Designing a minibinder against a polymer-forming cytoskeletal protein

The target, a polymer-forming cytoskeletal protein from an Erysipelotrichia bacterium: MKEKDLFQSVNFESPFQSDNRRVLNNDDELTIIGSSTVIEGQENSKVICGGNIEIMGYIKGLVDVAGSADIYGTVDGLVNAEQLTAEKGSKINGDINCRANLSINGSDVVGNIKAKNAYVNANIKGNIESTNDLKIAGGSVIEGNITTGSISIESGAVIVGNLAVVKK

The 88-residue starting minibinder: SNEKLLKVANILLLNMIEVAEKKSGEDEDFRIRVRKIERDGRKVVEIRAFVEDEDGEEEIGYVTIDSDDGIDEEFVEEIEEFFKKLKR

Predicted starting complex, target first:
Amino acid sequence: MKEKDLFQSVNFESPFQSDNRRVLNNDDELTIIGSSTVIEGQENSKVICGGNIEIMGYIKGLVDVAGSADIYGTVDGLVNAEQLTAEKGSKINGDINCRANLSINGSDVVGNIKAKNAYVNANIKGNIESTNDLKIAGGSVIEGNITTGSISIESGAVIVGNLAVVKK
Amino acid sequence: SNEKLLKVANILLLNMIEVAEKKSGEDEDFRIRVRKIERDGRKVVEIRAFVEDEDGEEEIGYVTIDSDDGIDEEFVEEIEEFFKKLKR
């Protein structure tokens, strides 16, 4: 509770802030899921992080992060984050909802991706929606539909599906 | 093989995006449709480009590559020269 008082200059007028409401000030708290850690819940299990997280182990379930998620391990399920980096060798089987910047760096992703700005250096099976910018590195293979405000594709990248560039 | 087909498809995709961006206005959207089809044991890549204007969506061009057997350096050079002229 007291760490969350970093917003003393912020007006907390509404009594209707939900229990599930994301903490606005993503304090500098960091949670580390070590490489030997396995979190495997039953259906509808959630991992909720009010700060930043590094995932080196395995998580099955919904991962809801208020701040940044840095993924080295494997996530089977939906990942929500403000910022997300999927590091080389990581694997994500499920959808990614990133509210700001997404970077996928040599990982495997099967699922749909949403972000504002996305950098993809990976093989993706699923749709990508990047409301502002999408950069696709060479060697990437995207099978699915892409919608973005701006696209940059390096030589050697492969896209199969519809690409829509919506400039508004 | 499959690698040659995909490499040429990438070259065509990049060039078609540049053409579509040039032919679209500042506020106009464009779309590129890339389909991979297997036909008579041969792999075919079709790339179509569309620009959206006041009258709706207009196809501004397409290419089809139905095999990598005839793909060589001369063919790639012809494609690049064609698009170089289109981008002027």

The site ran from target Ile151 to Lys167, covering largely hydrophobic strands and a loop at Glu154 to Ala157. The binder's first strand paired with the backbone of target Gly161, Leu163 and Val165, while its first helix lay against the loop and the neighboring hydrophobic side chains. All structures and binding changes here were computed, not measured.

1. The first mutant combined K4E, L14I and K36L. In the binder's helix, Lys4 had no lasting target contact and Leu14 rested on target Ile153; on its first strand, Lys36 lay against target Val160. The set was predicted to boost binding and was kept. Ile14 only grazed target Ile153, Glu154 and Ser155, and Leu36 grazed Val160, but binder Leu13 now reached Ile153. Repacking there may have helped, though no swap was tested alone.

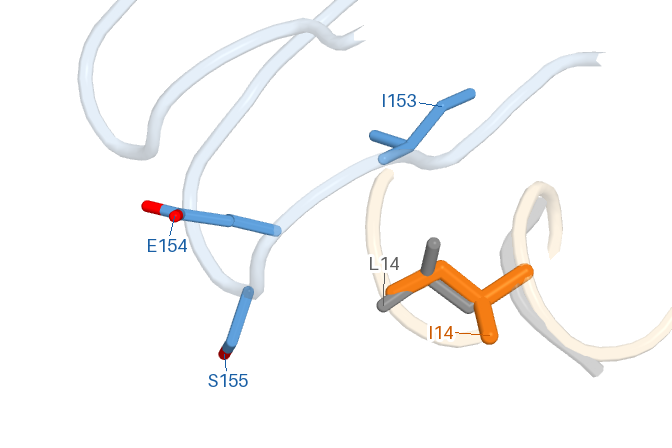
L14I beside target Ile153, Glu154 and Ser155, with the old side chain gray, the new one orange and target residues blue. Dashes in these pictures mark polar contacts in a single prediction; some don't hold up in repeat predictions, and the text doesn't count them.

2. R33N replaced a first-strand arginine that leaned on target Asn162. Computed binding went up, and the swap was carried forward. Asn33 made only light contact with target Gly161 and Asn162, so the contacts did not explain the gain.

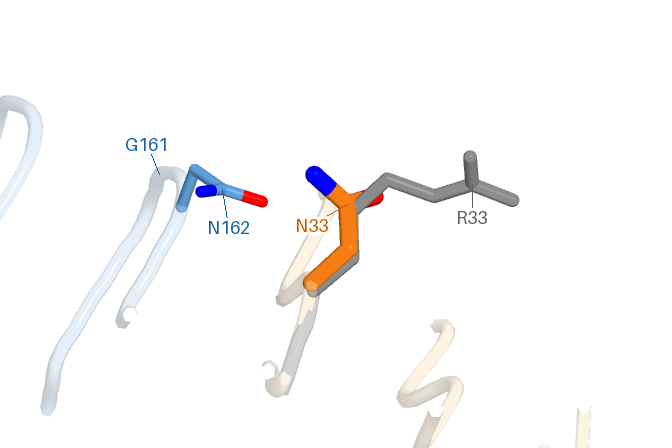
R33N with target Gly161 and Asn162, the old binder overlaid on the new pose.

3. E26D shortened a binder loop residue that brushed target Lys167. Predicted affinity was essentially unchanged, and the swap was not adopted here. Asp26 kept both the negative charge and the faint contact, which probably made the two acids interchangeable.

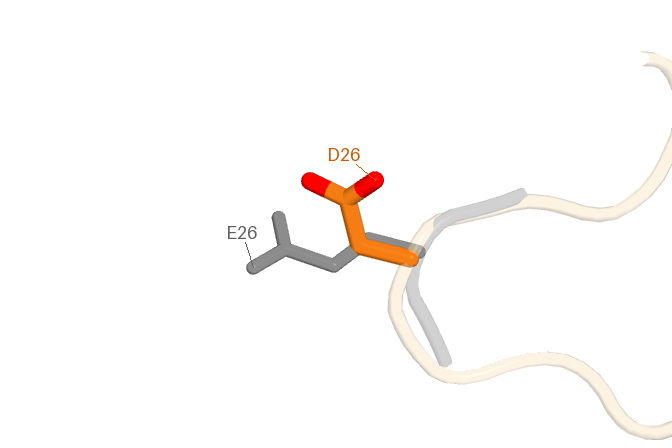
E26D, with no target residue near enough to draw.

4. K43L changed a second-strand lysine that had no regular contact with the target. Computed binding held about level, so Lys43 stayed. The leucine did not engage the target either.

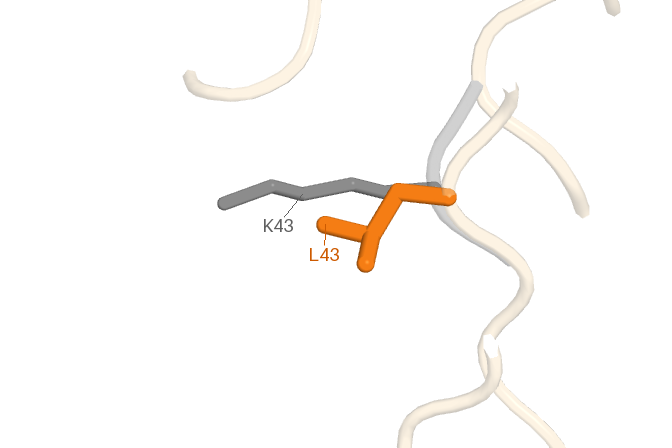
K43L, with no target residue in drawing range.

5. N10E, I14T and E28N came together. The helix's Asn10 had hydrogen-bonded to the backbone of target Glu154, Gly156 and Ala157, Ile14 had sat against target Ile153, and the binder's loop residue Glu28 had skimmed target Lys167. This mutant was expected to be a much weaker binder and was dropped. It could not be placed reliably on the target. Glutamate lacks asparagine's side-chain hydrogen-bond donor and threonine is less hydrophobic than isoleucine, so either could have contributed.

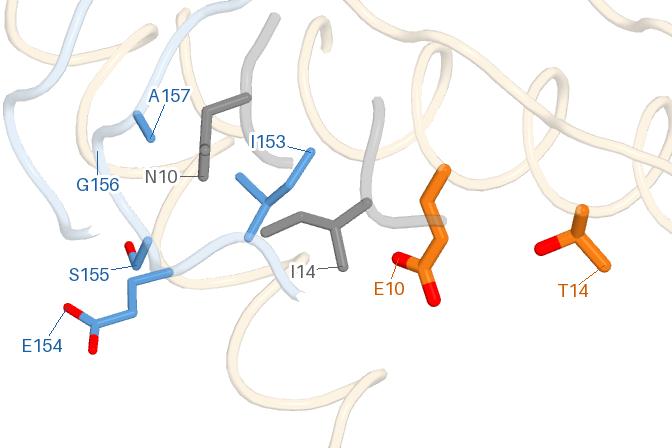
N10E and I14T overlaid on the earlier design's pose, with target Ile153 through Ala157.

6. The next mutant carried I17V, E26D and V51I. In the helix, Ile17 had nestled against target Ile151, Ile153 and Leu163; Glu26 had brushed target Lys167, and second-strand Val51 had no persistent target contact. The combination was expected to enhance affinity and became the best design so far. Val17 met the same partners more lightly, while Asp26 and Ile51 behaved like their predecessors. Since E26D alone had been neutral, the other swaps were likelier contributors, but the contacts offered no clear reason.

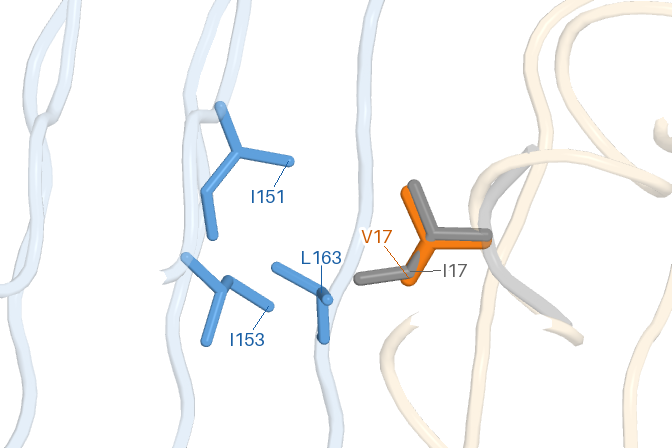
I17V with target Ile151, Ile153 and Leu163.

7. L12V altered a helix position that did not engage the target. Predicted binding rose, and the valine was retained. Val12 also stayed out of the interface, and binder Ile32 lost its packing against target Leu163. Neither observation accounted for the improvement.

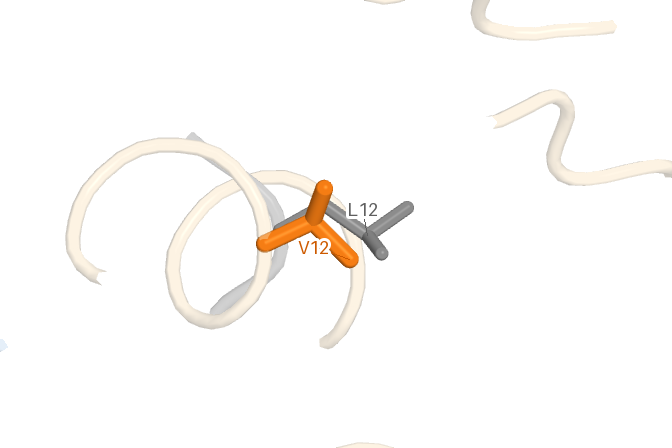
L12V, with no target residue close enough to show.

8. L13S replaced the helix leucine lying across target Ile153 and Ile159. Computed binding fell sharply, and Leu13 was kept. No trustworthy bound arrangement emerged. A small, polar serine probably could not cover those isoleucines, and because the swap came alone, the loss could be assigned to this position.

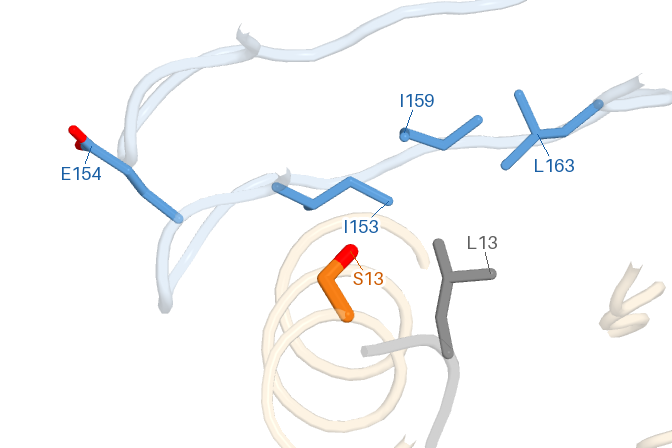
L13S overlaid on the earlier design's pose, with target Ile153, Glu154, Ile159 and Leu163.

9. N10Q was paired with E21R, both in the helix. Asn10 had been bonded to the target loop's backbone, and Glu21 had just reached target Lys167. The pair was predicted to diminish binding greatly and was discarded. Gln10 kept the hydrogen bond to target Gly156 but lost those to Glu154 and Ala157, while Arg21 bonded to the backbone of target Ile151. Binder Ile14 moved from target Ile153 to Ser155, and binder Leu6 left target Val158. Glutamine's extra methylene may have spoiled the fit to the loop, though E21R could have shared the blame.

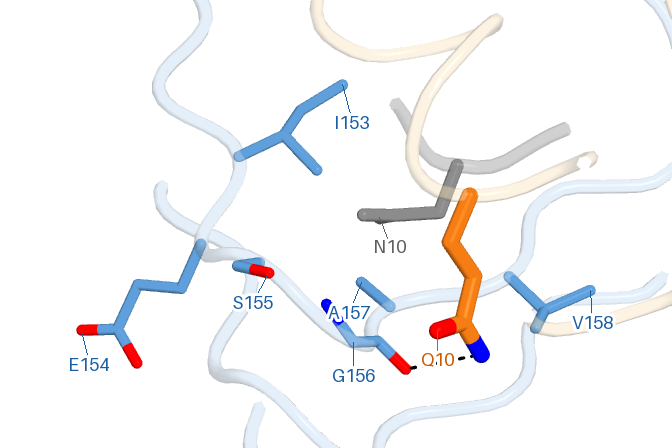
N10Q with target Ile153 through Val158.

10. N10Q appeared again, with V34I and S67V. Asn10 had gripped the target loop, first-strand Val34 had covered target Ile159 and Val160 while pairing with Gly161, and the binder's loop residue Ser67 had no stable target contact. Expected affinity dropped steeply, and none of the swaps was kept. Ile34 preserved the valine's contacts and Val67 added none. Gln10 lost the same hydrogen bonds as before, and binder Ile14 again slid to target Ser155. That repetition pointed to N10Q as the likely cause.

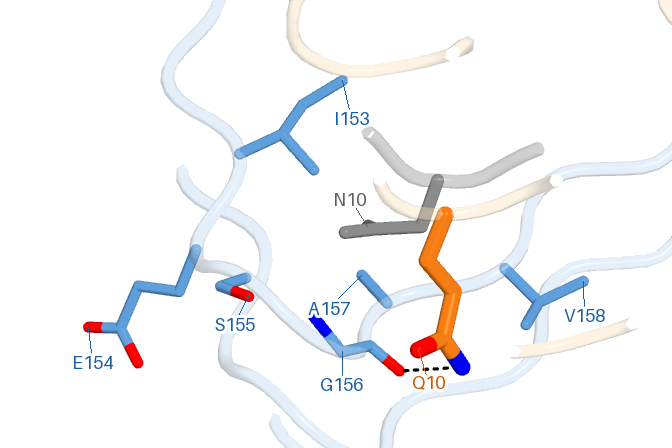
N10Q in this mutant, beside target Ile153 through Val158.

11. E28P, D29N and R31H changed the binder's loop and first strand. Glu28 had skimmed target Lys167, Asp29 had touched target Val166 and bonded to Lys167's backbone, and Arg31 had bonded to target Asn162 while resting on it and Ala164. Predicted binding hardly moved, so the best design so far stood. Pro28 gained packing and a backbone hydrogen bond with target Lys167, whereas Asn29 and His31 kept their packing but lost their hydrogen bonds. Binder Ser24, Gly25 and Phe30 also lost contacts with Lys167. Gains may have offset losses, or these contacts mattered little.

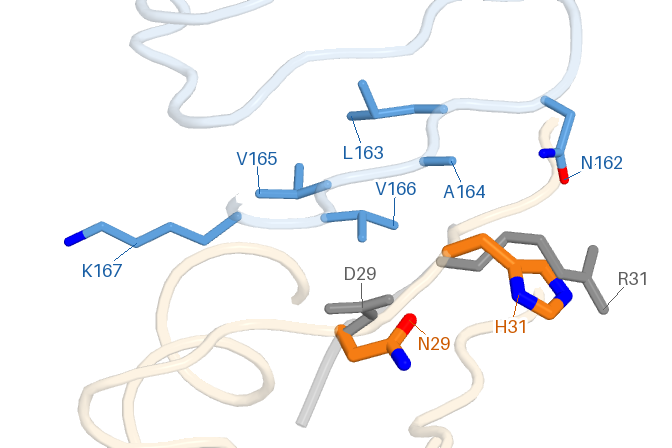
R31H and D29N with target Asn162 through Lys167.

12. This mutant combined E28L with I37E, I47L and V63I, on the first, second and third strands respectively. Of the old residues, only Glu28 had even a glancing contact, with target Lys167. It was expected to be a stronger binder, and all four swaps were carried forward. Leu28 formed a backbone hydrogen bond to target Lys167, while the others remained outside the interface. That bond may have helped, as could changes within the binder's fold.

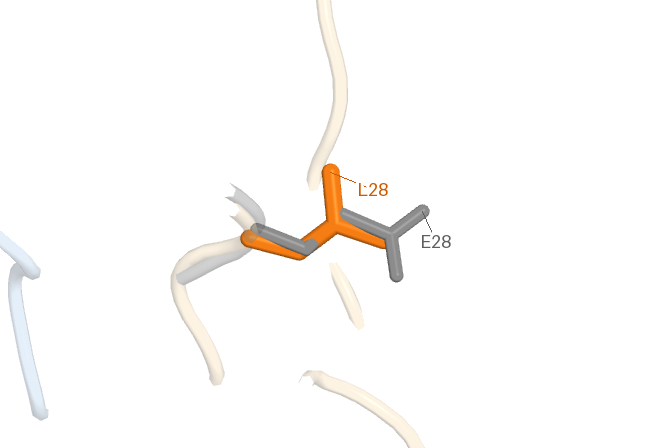
E28L, with no target residue near enough to include.

13. L6Y, L13M and V17L all lay along the helix. Leu6 had rested on target Val158, Leu13 on target Ile153 and Ile159, and Val17 lightly on target Ile151, Ile153 and Leu163. Together they were expected to reduce affinity substantially and were rejected. Tyr6 only grazed Val158, Met13 kept the leucine's partners, and Leu17 pressed against Ile151 and Ile153. Binder Leu28 lost its bond to target Lys167. Longer or bulkier side chains may have seated the helix less well, but no single culprit could be identified.

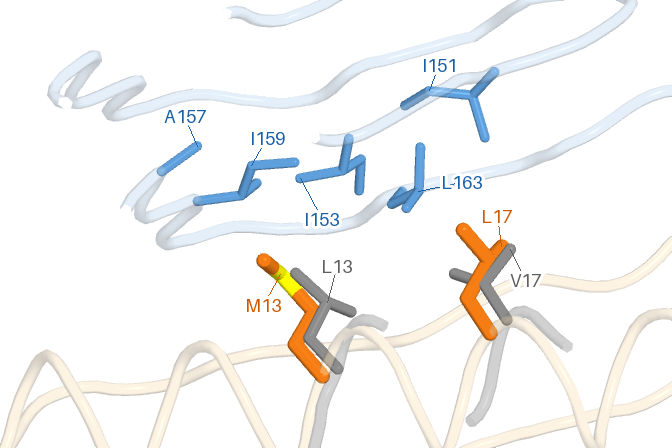
L13M and V17L with target Ile151, Ile153, Ala157, Ile159 and Leu163.

14. N10D put an acid in place of the amide that bonded to the backbone of target Glu154, Gly156 and Ala157. Computed binding went down, and Asn10 stayed. Of those bonds, Asp10 retained only the one to Gly156. The binder shifted, with its Ile14 reaching target Ser155, its Val34 leaving target Ile159 and its Leu28 losing the bond to target Lys167. Aspartate matches asparagine's size and glutamine its chemistry, so the loop appeared to need both the short reach and the amide. Glutamate offered neither.

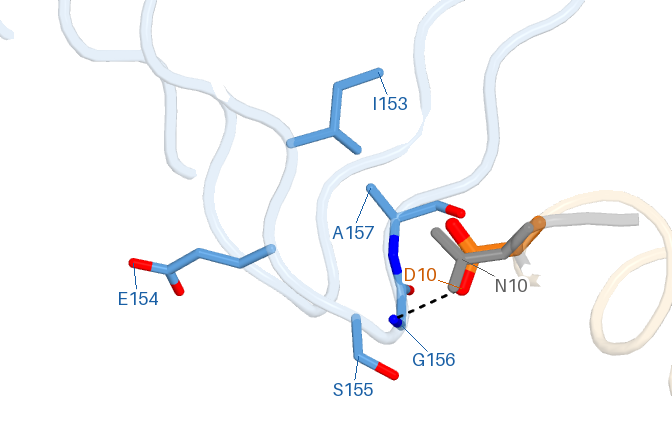
N10D with target Ile153 through Ala157.

15. L13I, I14K and V34I changed the binder residues covering target Ile153, Ile159 and Val160. A large loss of binding was predicted, and the mutant was set aside. The binder moved, leaving Ile13 in faint contact and Lys14 and Ile34 with no lasting hold. Binder Leu6 came off target Val158, and binder Ser24 and Leu28 lost their bonds to target Lys167. Ile34 had kept its contacts in mutant 10, so a charge beside target Ile153 or altered branching at position 13 seemed the likelier trigger.

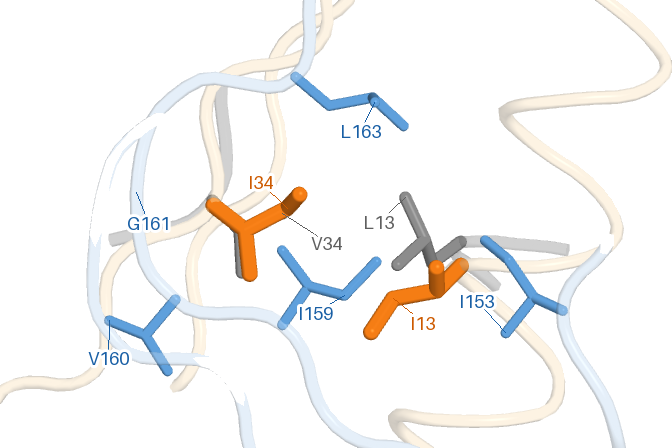
V34I and L13I with target Ile153, Ile159, Val160, Gly161 and Leu163.

16. A49L and G61V enlarged residues on the binder's second and third strands, neither in regular contact with the target. The pair was predicted to boost binding and was kept. The new residues did not engage the target either, but binder Val17 settled onto target Ile151, binder Ile32 regained target Leu163, and binder Glu21 formed a salt bridge with target Lys167. Binder Leu28 lost its bond to that lysine. Fuller packing within the binder may have adjusted how its helix and strand met the site.

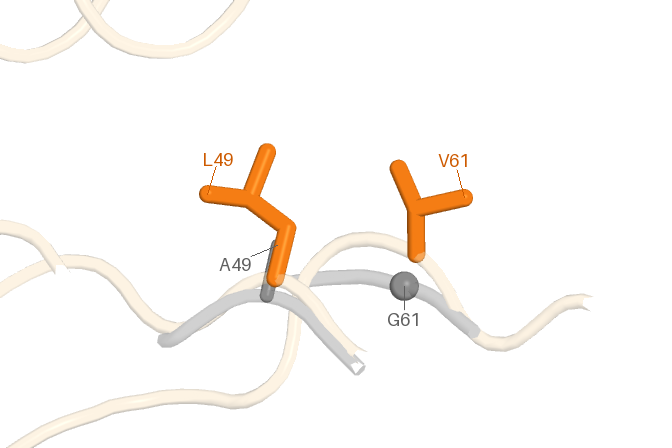
A49L and G61V, with no target residue close enough to draw.

Mutant 16 was the best design overall and was expected to be a far stronger binder than the start. It carried K4E, L12V, L14I, I17V, E26D, E28L, R33N, K36L, I37E, I47L, A49L, V51I, G61V and V63I, and its interface was predicted with confidence.

Final sequence: SNEELLKVANIVLINMVEVAEKKSGDDLDFRINVRLEERDGRKVVELRLFIEDEDGEEEIVYITIDSDDGIDEEFVEEIEEFFKKLKR

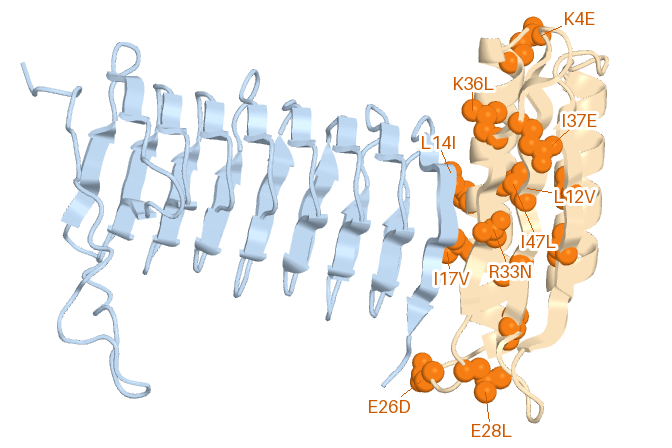
The final complex, with the target pale blue, the binder pale orange and side chains that differ from the start as orange spheres.

For this target, the predictions favored asparagine at binder position 10, bonded to the target loop's backbone, and leucine at 13, covering target Ile153 and Ile159. Around them sat the binder's moderately sized aliphatic residues: Leu6 on target Val158, Ile14 on Ile153 and Val17 on Ile151. Binder Phe30, Ile32 and Val34 supplied hydrophobic packing and backbone pairing with target Val165, Leu163 and Gly161, with binder Leu36 against target Val160. Binder Glu21, Ser24, Gly25 and Asp29 made polar contacts with target Lys167, though the binder's loop there tolerated change.

The predictions disfavored lengthening or charging Asn10 and putting a small polar residue at 13. Combinations that made position 14 polar or charged, or added bulk along the helix's contact face, also fared badly. They favored preserving that face and the strand pairing while varying the residues outside the interface, where several of the retained swaps lay.